Engineer: The target is a SnoaL-like domain-containing protein, and the binder is a nanobody of 126 residues. Both are numbered sequentially along the chains given here.
Target sequence: MTLNTPKTWDELPPTITTYLTAHEAKDAATAITVFAPDAVVTDEGHTYRGHDSISDWLCNAASEFSFTTEFVGATTPEAGGVDVVQHLEGDFPGGTADLHFRFTLDGALITRLVIEP
Starting binder: QVQLVESGGGLVQAGGSLRLSCAVSGRTSDVYAVGWFRQAPGKEREFVATINWNGGGTLYADSVKGRFTISRDTAKNMVFLQMNSLKIEDTALYYCAVMTYPSYRGYSRPDYYDYWGQGTQVTVSS

Here is the predicted structure of the unmutated complex.
Amino acid sequence: MTLNTPKTWDELPPTITTYLTAHEAKDAATAITVFAPDAVVTDEGHTYRGHDSISDWLCNAASEFSFTTEFVGATTPEAGGVDVVQHLEGDFPGGTADLHFRFTLDGALITRLVIEP
Amino acid sequence: QVQLVESGGGLVQAGGSLRLSCAVSGRTSDVYAVGWFRQAPGKEREFVATINWNGGGTLYADSVKGRFTISRDTAKNMVFLQMNSLKIEDTALYYCAVMTYPSYRGYSRPDYYDYWGQGTQVTVSS
Repeated sequence: MTLNTPKTWDELPPTITTYLTAHEAKDAATAITVFAPDAVVTDEGHTYRGHDSISDWLCNAASEFSFTTEFVGATTPEAGGVDVVQHLEGDFPGGTADLHFRFTLDGALITRLVIEP
Repeated sequence: QVQLVESGGGLVQAGGSLRLSCAVSGRTSDVYAVGWFRQAPGKEREFVATINWNGGGTLYADSVKGRFTISRDTAKNMVFLQMNSLKIEDTALYYCAVMTYPSYRGYSRPDYYDYWGQGTQVTVSS
């Protein structure tokens, strides 16, 4: 495996595609299942630790705006993990955004997720 | 650091109009969005409206949609809330707030706003 090599959707770990699919479907119940019990999510500068906090975060994301996501690409950064870029379009005030979803996995579970532009 | 000063509050009869202003100063290059929140006595702080600083995209609470209009003047670092068709239920202390982090969510949540003004009172009488 070469670092920073572009990856297609079909080359992503199933844990990641399960999360991304559940996120787009606003399916918080499925999304939480791929997080480790002590996982940490950082989204737009806010940190959520553990299943209870992450579950609340997932529910809030599902309710505020309607948006679509388009997979742009993914890489395996030198520091490890998987960096997925998605293009969002929706009814949030910014209208569009290109976001990095930076995953750290331990086996089949997400231990860390950072979402940032 | 960003500082916010609200003005334009007052007493107005139901059905009337009022225009609130928010002067934004300090590190204004950090401003991503500016929102208005309100708080009536004994109630939690409630989202009213927000505007994205650069693109001008807006979001309104359902309770004010069609009656309130948020706008901004980036050259003067001002944000305005035009409140029309005011109701007794609109009585509250109105706060201006700044979000400094890019966001695709959380525009209606107070915990996503980093800086707050002192508030300006709006009182709607029958």
Which part of the target does the binder cover, and how?

Analyst: It covers a patch of strands and loops, with a little helix. The target offers acids (D43, E44, E64), greasy and aromatic side chains (F65, F67, L88, F92, L99) and a proline-glycine turn at P93 and G94. The nanobody reaches it mostly through CDR3, residues 101 to 112, helped by N52 and L59 in CDR2. In CDR3, Y104 lies across the target's F67, L88, F92 and L99, while R105 forms a salt bridge with the target's D43. Structures and outcomes alike are computed, not measured, so whether any of these designs really binds is unknown.

Engineer: Begin with CDR3. What does the substitution Y101→I do to the starting design?

Analyst: Y101→I ranks about level with the starting design, which stays the running best. Y101 touches the target's E44 and G45; I101 keeps only the contact with E44. The ring's extra reach probably adds little here, since a smaller greasy side chain does about as well.

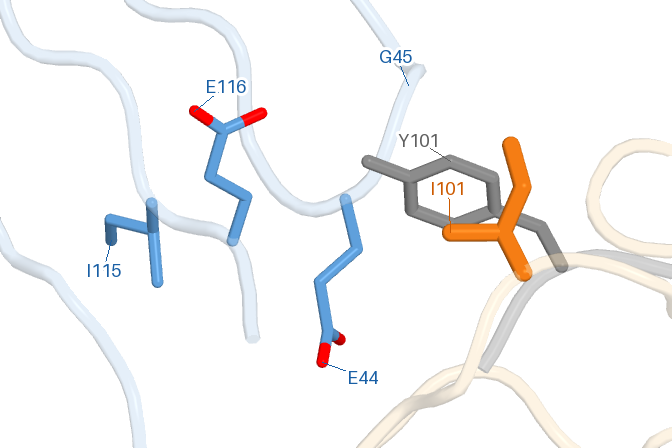
Close-up of Y101→I, with the old side chain in gray, the new one in orange and the target's E44, G45, I115 and E116 in blue. Dashes in these pictures mark polar contacts in a single prediction; the description keeps to bonds found in a majority of the models.

Engineer: And a double variant, Y101→K with Y112→H?

Analyst: Y101→K plus Y112→H also comes out about even, and the running best is unchanged. K101 has only marginal contact with the target's E44 and G45. H112 still rests against the target's H46 but loses the hydrogen bond that Y112 makes to Y48. Neither loss seems costly, though a pair cannot show whether one change offsets the other.

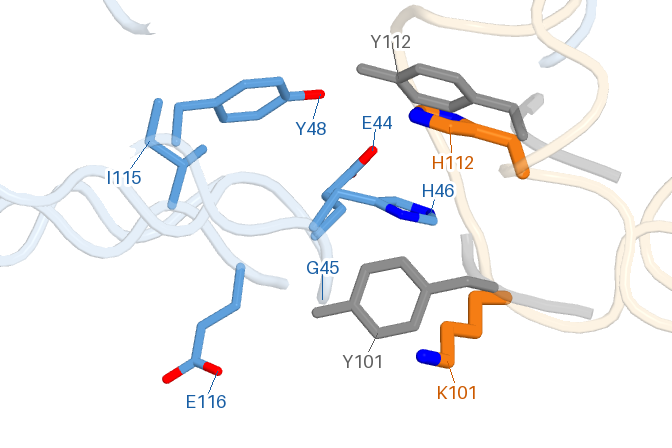
Close-up of Y101→K and Y112→H, with the target's E44, G45, H46, Y48, I115 and E116.

Engineer: Next is the middle of the loop: Y104→N together with R105→L.

Analyst: Y104→N with R105→L ranks worse, so the starting design remains the running best. Y104 covers the target's greasy residues, and R105 pairs with D43 and hydrogen-bonds to the backbone of W57. The model places neither replacement with confidence. The pair gives up an aromatic ring and a positive charge, either of which could explain the drop; the variant cannot say which matters more.

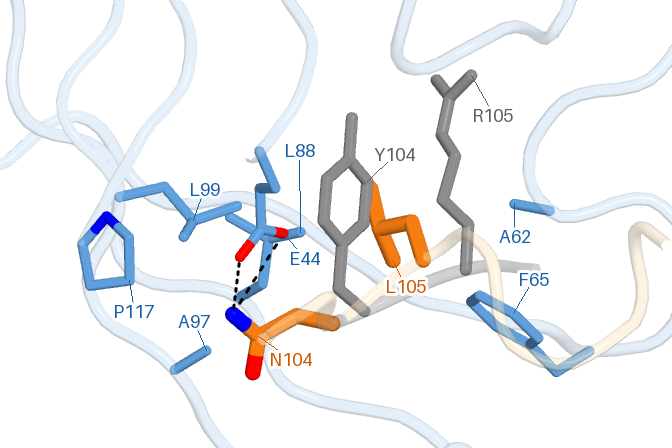
Close-up of Y104→N and R105→L, with the target's E44, A62, F65, L88, A97, L99 and P117.

Engineer: Then take position 104 alone, with Y104→M.

Analyst: Predicted affinity falls with Y104→M, and the running best stands. Y104 packs on the target's E44, F67, L88, F92 and L99, and its backbone hydrogen-bonds to E44. The position of M104 is too uncertain to read contacts from. Methionine is greasy but has neither ring nor charge, so greasiness alone is probably not enough here.

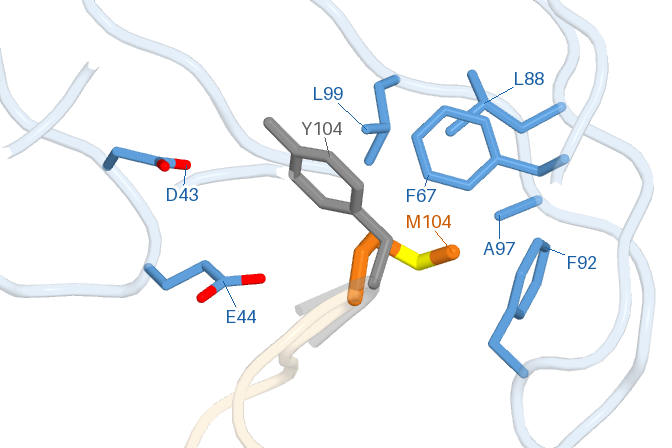
Close-up of Y104→M, with the target's D43, E44, F67, L88, F92, A97 and L99.

Engineer: What about an acid there, Y104→D, combined with N52→I in CDR2?

Analyst: N52→I plus Y104→D is inferior by the score, leaving the starting design in place. N52 sits against the target's P93 and G94, and Y104 against the greasy patch and E44. Neither new side chain settles into a reliable position. A negative charge close to the target's own acids is a likely handicap, but the share owed to I52 is unknown.

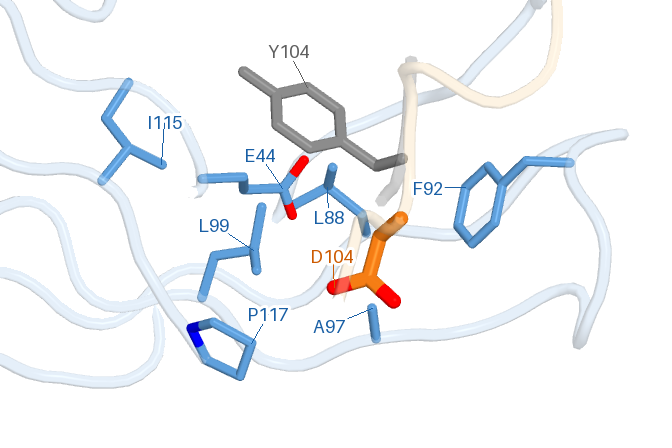
Close-up of the Y104→D substitution, with the target's E44, L88, F92, A97, L99, I115 and P117.

Engineer: And the opposite charge, Y104→R, on its own?

Analyst: Y104→R ranks better than the starting design and becomes the running best, so R104 is carried forward. The tyrosine's contacts with the target's F67 and L88 are gone, but R104 still packs on F92 and L99 and keeps the backbone hydrogen bond to E44. It also forms salt bridges with D43 and E44. Opposite charges probably account for the gain.

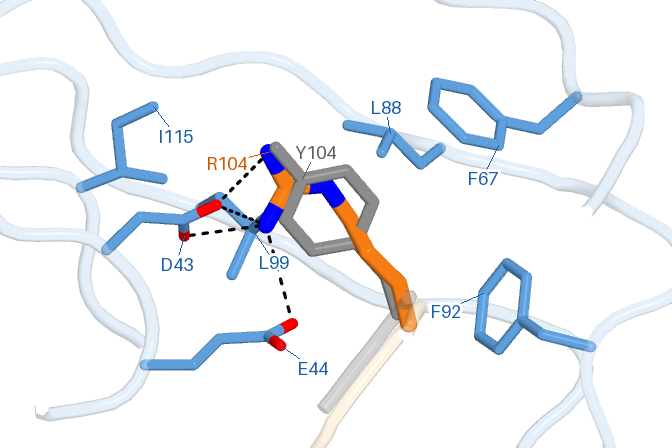
Close-up of Y104→R, with the target's D43, E44, F67, L88, F92, L99 and I115.

Engineer: With R104 in place, does another arginine fit at the far end of CDR3, as Y112→R?

Analyst: Y112→R comes out behind in the prediction, and the R104 design is kept. In that design, Y112 packs on the target's E44 and H46. R112 has no dependable placement, so the contacts do not explain the loss. Being near an acid is evidently not enough to make arginine pay off in the prediction.

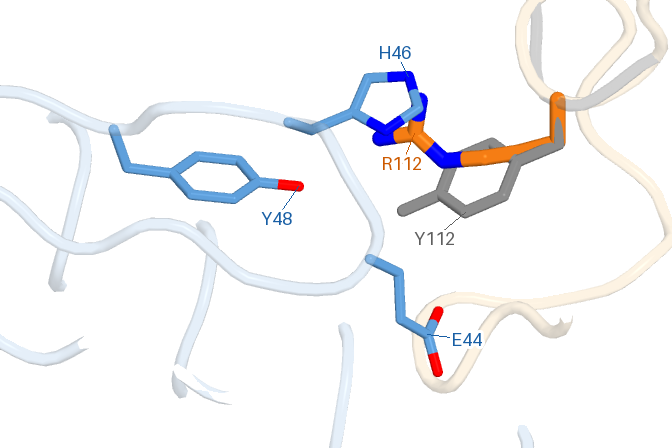
Close-up of Y112→R laid onto the earlier design's pose, with the target's E44, H46 and Y48.

Engineer: Back to CDR2: N52→E?

Analyst: N52→E ranks far worse, and the running best does not move. N52 makes a modest contact with the target's P93, whereas the model is unsure where E52 goes. A proline offers a negative charge no partner, which may be part of the reason, but so small a contact hardly explains so large a fall.

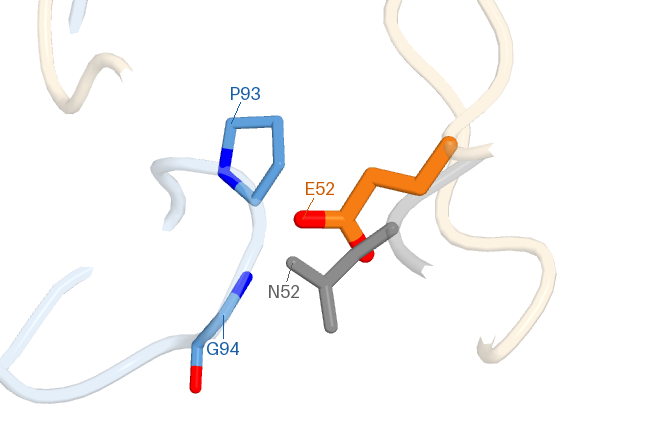
Close-up of N52→E, with the target's P93 and G94.

Engineer: What happens at the other residue near P93, with Y107→I?

Analyst: Y107→I brings a large drop in predicted affinity and is not carried forward. Y107 packs on the target's F65 and P93, and its side chain hydrogen-bonds to the backbone of G94. I107 cannot be located reliably. Isoleucine has no ring and cannot make that hydrogen bond, which probably explains the loss.

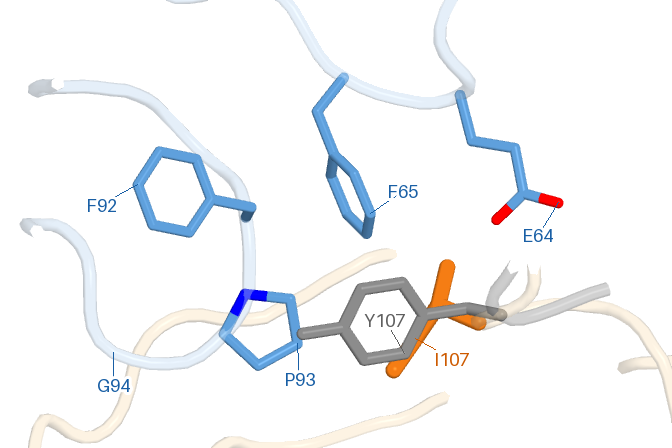
Close-up of Y107→I, with the target's E64, F65, F92, P93 and G94.

Engineer: And P102→R, near the start of the loop?

Analyst: P102→R is far inferior by the score, so the R104 design holds. P102 makes a compact greasy contact with the target's P117. No trustworthy position emerges for R102. Swapping a small nonpolar side chain for a long charged one likely suits a proline neighbor poorly.

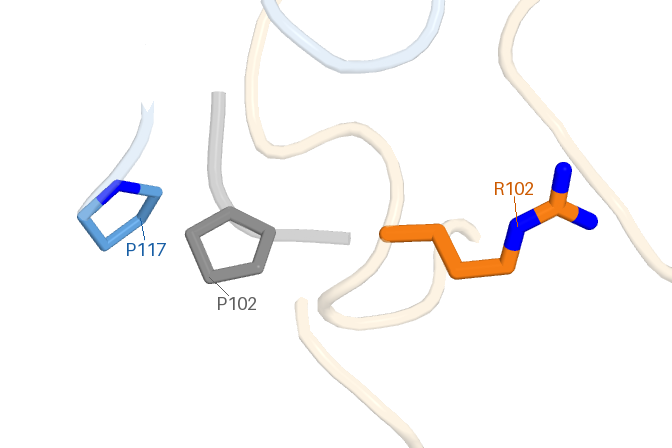
Close-up of P102→R laid onto the earlier design's pose, with the target's P117.

Engineer: Does Y112→R fare differently when N52→S comes with it?

Analyst: N52→S with Y112→R still ranks worse than the running best. N52's contact with the target's P93 and Y112's contacts with E44 and H46 both give way to side chains of uncertain position. Y112→R is unfavorable alone, so it may well drive this result; what S52 adds cannot be separated.

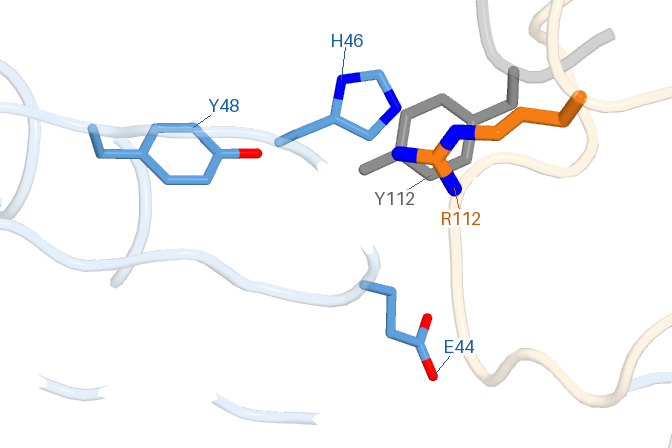
Close-up of the Y112→R substitution in the N52→S, Y112→R variant, with the target's E44, H46 and Y48.

Engineer: Now a conservative change, S108→T.

Analyst: S108→T makes almost no difference to the ranking, and the running best stays as it is. S108 hydrogen-bonds to the target's E64, and T108 does the same. Both side chains carry a hydroxyl, which probably explains the tie.

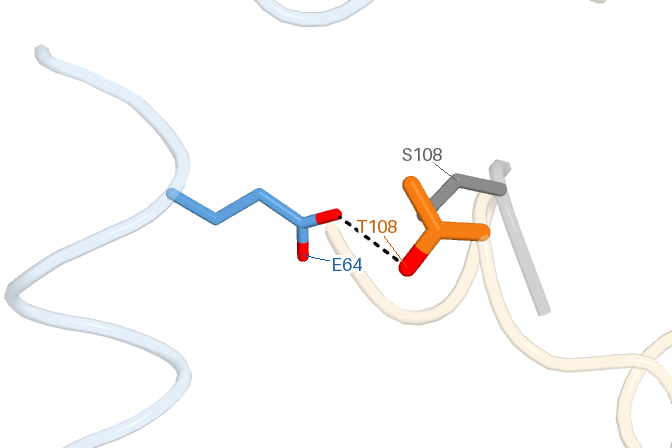
Close-up of S108→T, with the target's E64.

Engineer: Position 107 again, this time with a polar residue: Y107→N?

Analyst: Y107→N lowers the predicted affinity, so Y107 stays. The tyrosine's packing on the target's F65 and P93, and its hydrogen bond to the backbone of G94, are replaced by a side chain the model cannot pin down. Asparagine is polar but small and has no ring, so polarity alone probably cannot replace the aromatic surface.

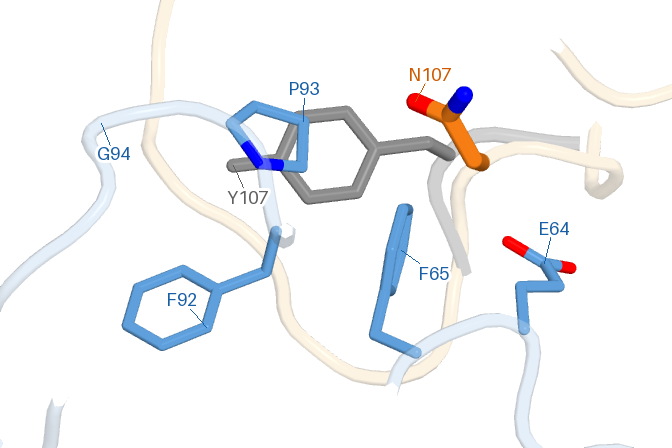
Close-up of Y107→N, with the target's E64, F65, F92, P93 and G94.

Engineer: What if the glycine beside it gains a side chain, as G106→H?

Analyst: G106→H ranks far better and is the new running best, now carrying R104 and H106. H106 itself only grazes the target's E44, N60, S63 and F65. Its neighbors change too: R104 now packs on L88, and the backbone of R105 hydrogen-bonds to E44. A better-settled loop is one possible reading, but these contacts do not fully explain so large a gain.

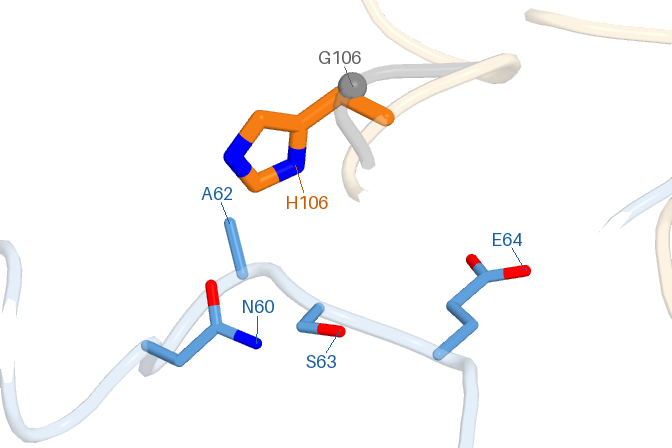
Close-up of G106→H, with the target's N60, A62, S63 and E64.

Engineer: With H106 present, is R104 still needed? Try R104→Y.

Analyst: R104→Y falls far behind in the prediction, so R104 is retained. Y104 keeps the backbone hydrogen bond to the target's E44 and packs on E44, F92, A97 and L99, but the salt bridges with D43 and E44 vanish, as does the packing on F67 and L88. N52 gains a hydrogen bond to the backbone of P93, while Y107 loses its own to G94. The missing positive charge is the likeliest cause, in line with the gain from Y104→R.

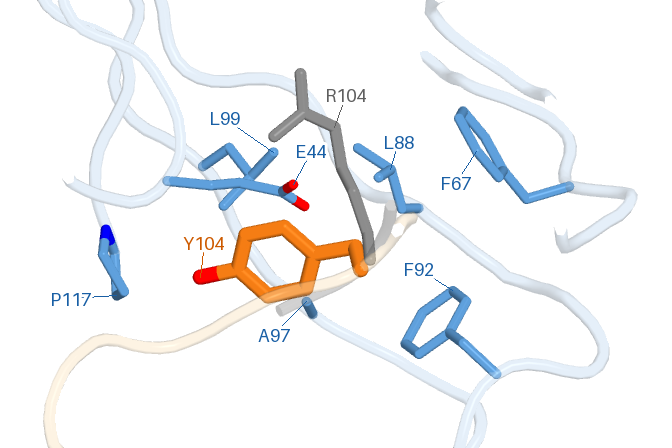
Close-up of R104→Y, with the target's E44, F67, L88, F92, A97, L99 and P117.

Engineer: And the pair Y107→W with S108→R?

Analyst: Y107→W plus S108→R is superior by the score and becomes the running best. W107 still packs on the target's F65 and P93; it loses the side-chain hydrogen bond to G94, but its backbone now bonds to E64. R108 forms a salt bridge with E64, which S108 hardly touches. The added charge pairing probably helps, though the two changes are never separated.

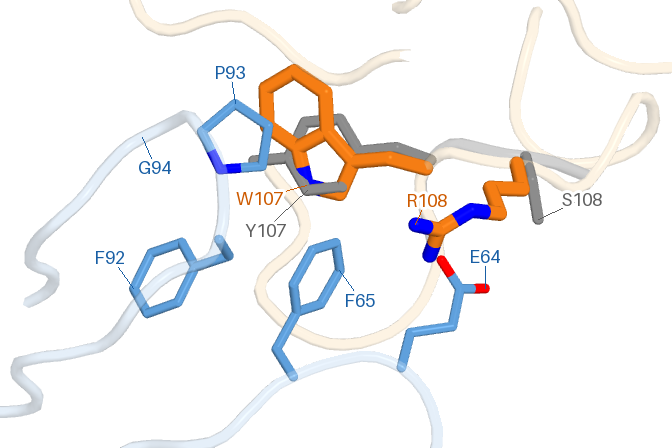
Close-up of Y107→W and S108→R, with the target's E64, F65, F92, P93 and G94.

Engineer: Which design finishes on top, and what does it carry?

Analyst: That last variant is the overall best, predicted to be far better than the start. It carries Y104→R, G106→H, Y107→W and S108→R, and its modelled interface is only moderately confident.
Final binder: QVQLVESGGGLVQAGGSLRLSCAVSGRTSDVYAVGWFRQAPGKEREFVATINWNGGGTLYADSVKGRFTISRDTAKNMVFLQMNSLKIEDTALYYCAVMTYPSRRHWRRPDYYDYWGQGTQVTVSS

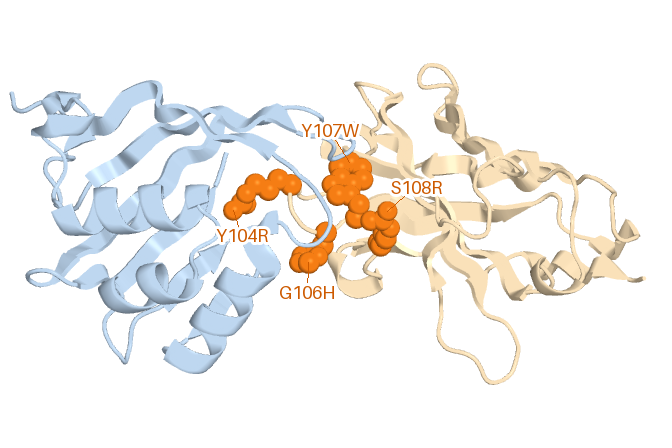
The whole final complex, with the target in pale blue, the binder in pale orange and the side chains that differ from the start as orange spheres.

Engineer: So what does this target want from a binder?

Analyst: The predictions favor a CDR3 that answers the target's acids with well-placed positive charge and its greasy patches with aromatic surface. Position 104 matters most clearly: arginine meets D43 and E44 while packing on F92 and L99. Tyrosine is second best, methionine is worse, and asparagine and aspartate appear only in losing pairs. Keeping R105 opposite D43 looks sensible, though its loss is tested only alongside a change at 104.

Position 107 wants a large aromatic side chain against F65 and P93; isoleucine and asparagine both lose. At 108, serine and threonine are equivalent, and arginine opposite E64 looks promising but is tested only together with W107. Histidine at 106 is strongly favored over glycine, for reasons the contacts leave partly open.

In supporting roles, the predictions favor keeping N52 near P93, and above all avoiding glutamate there, and keeping P102 against P117. Y112 is better left than changed to arginine, while histidine there is tolerated in the one pair that includes it. Position 101 is forgiving. The main thing to avoid is adding charge without regard to place: arginine is favored at 104, but not at 102 or 112.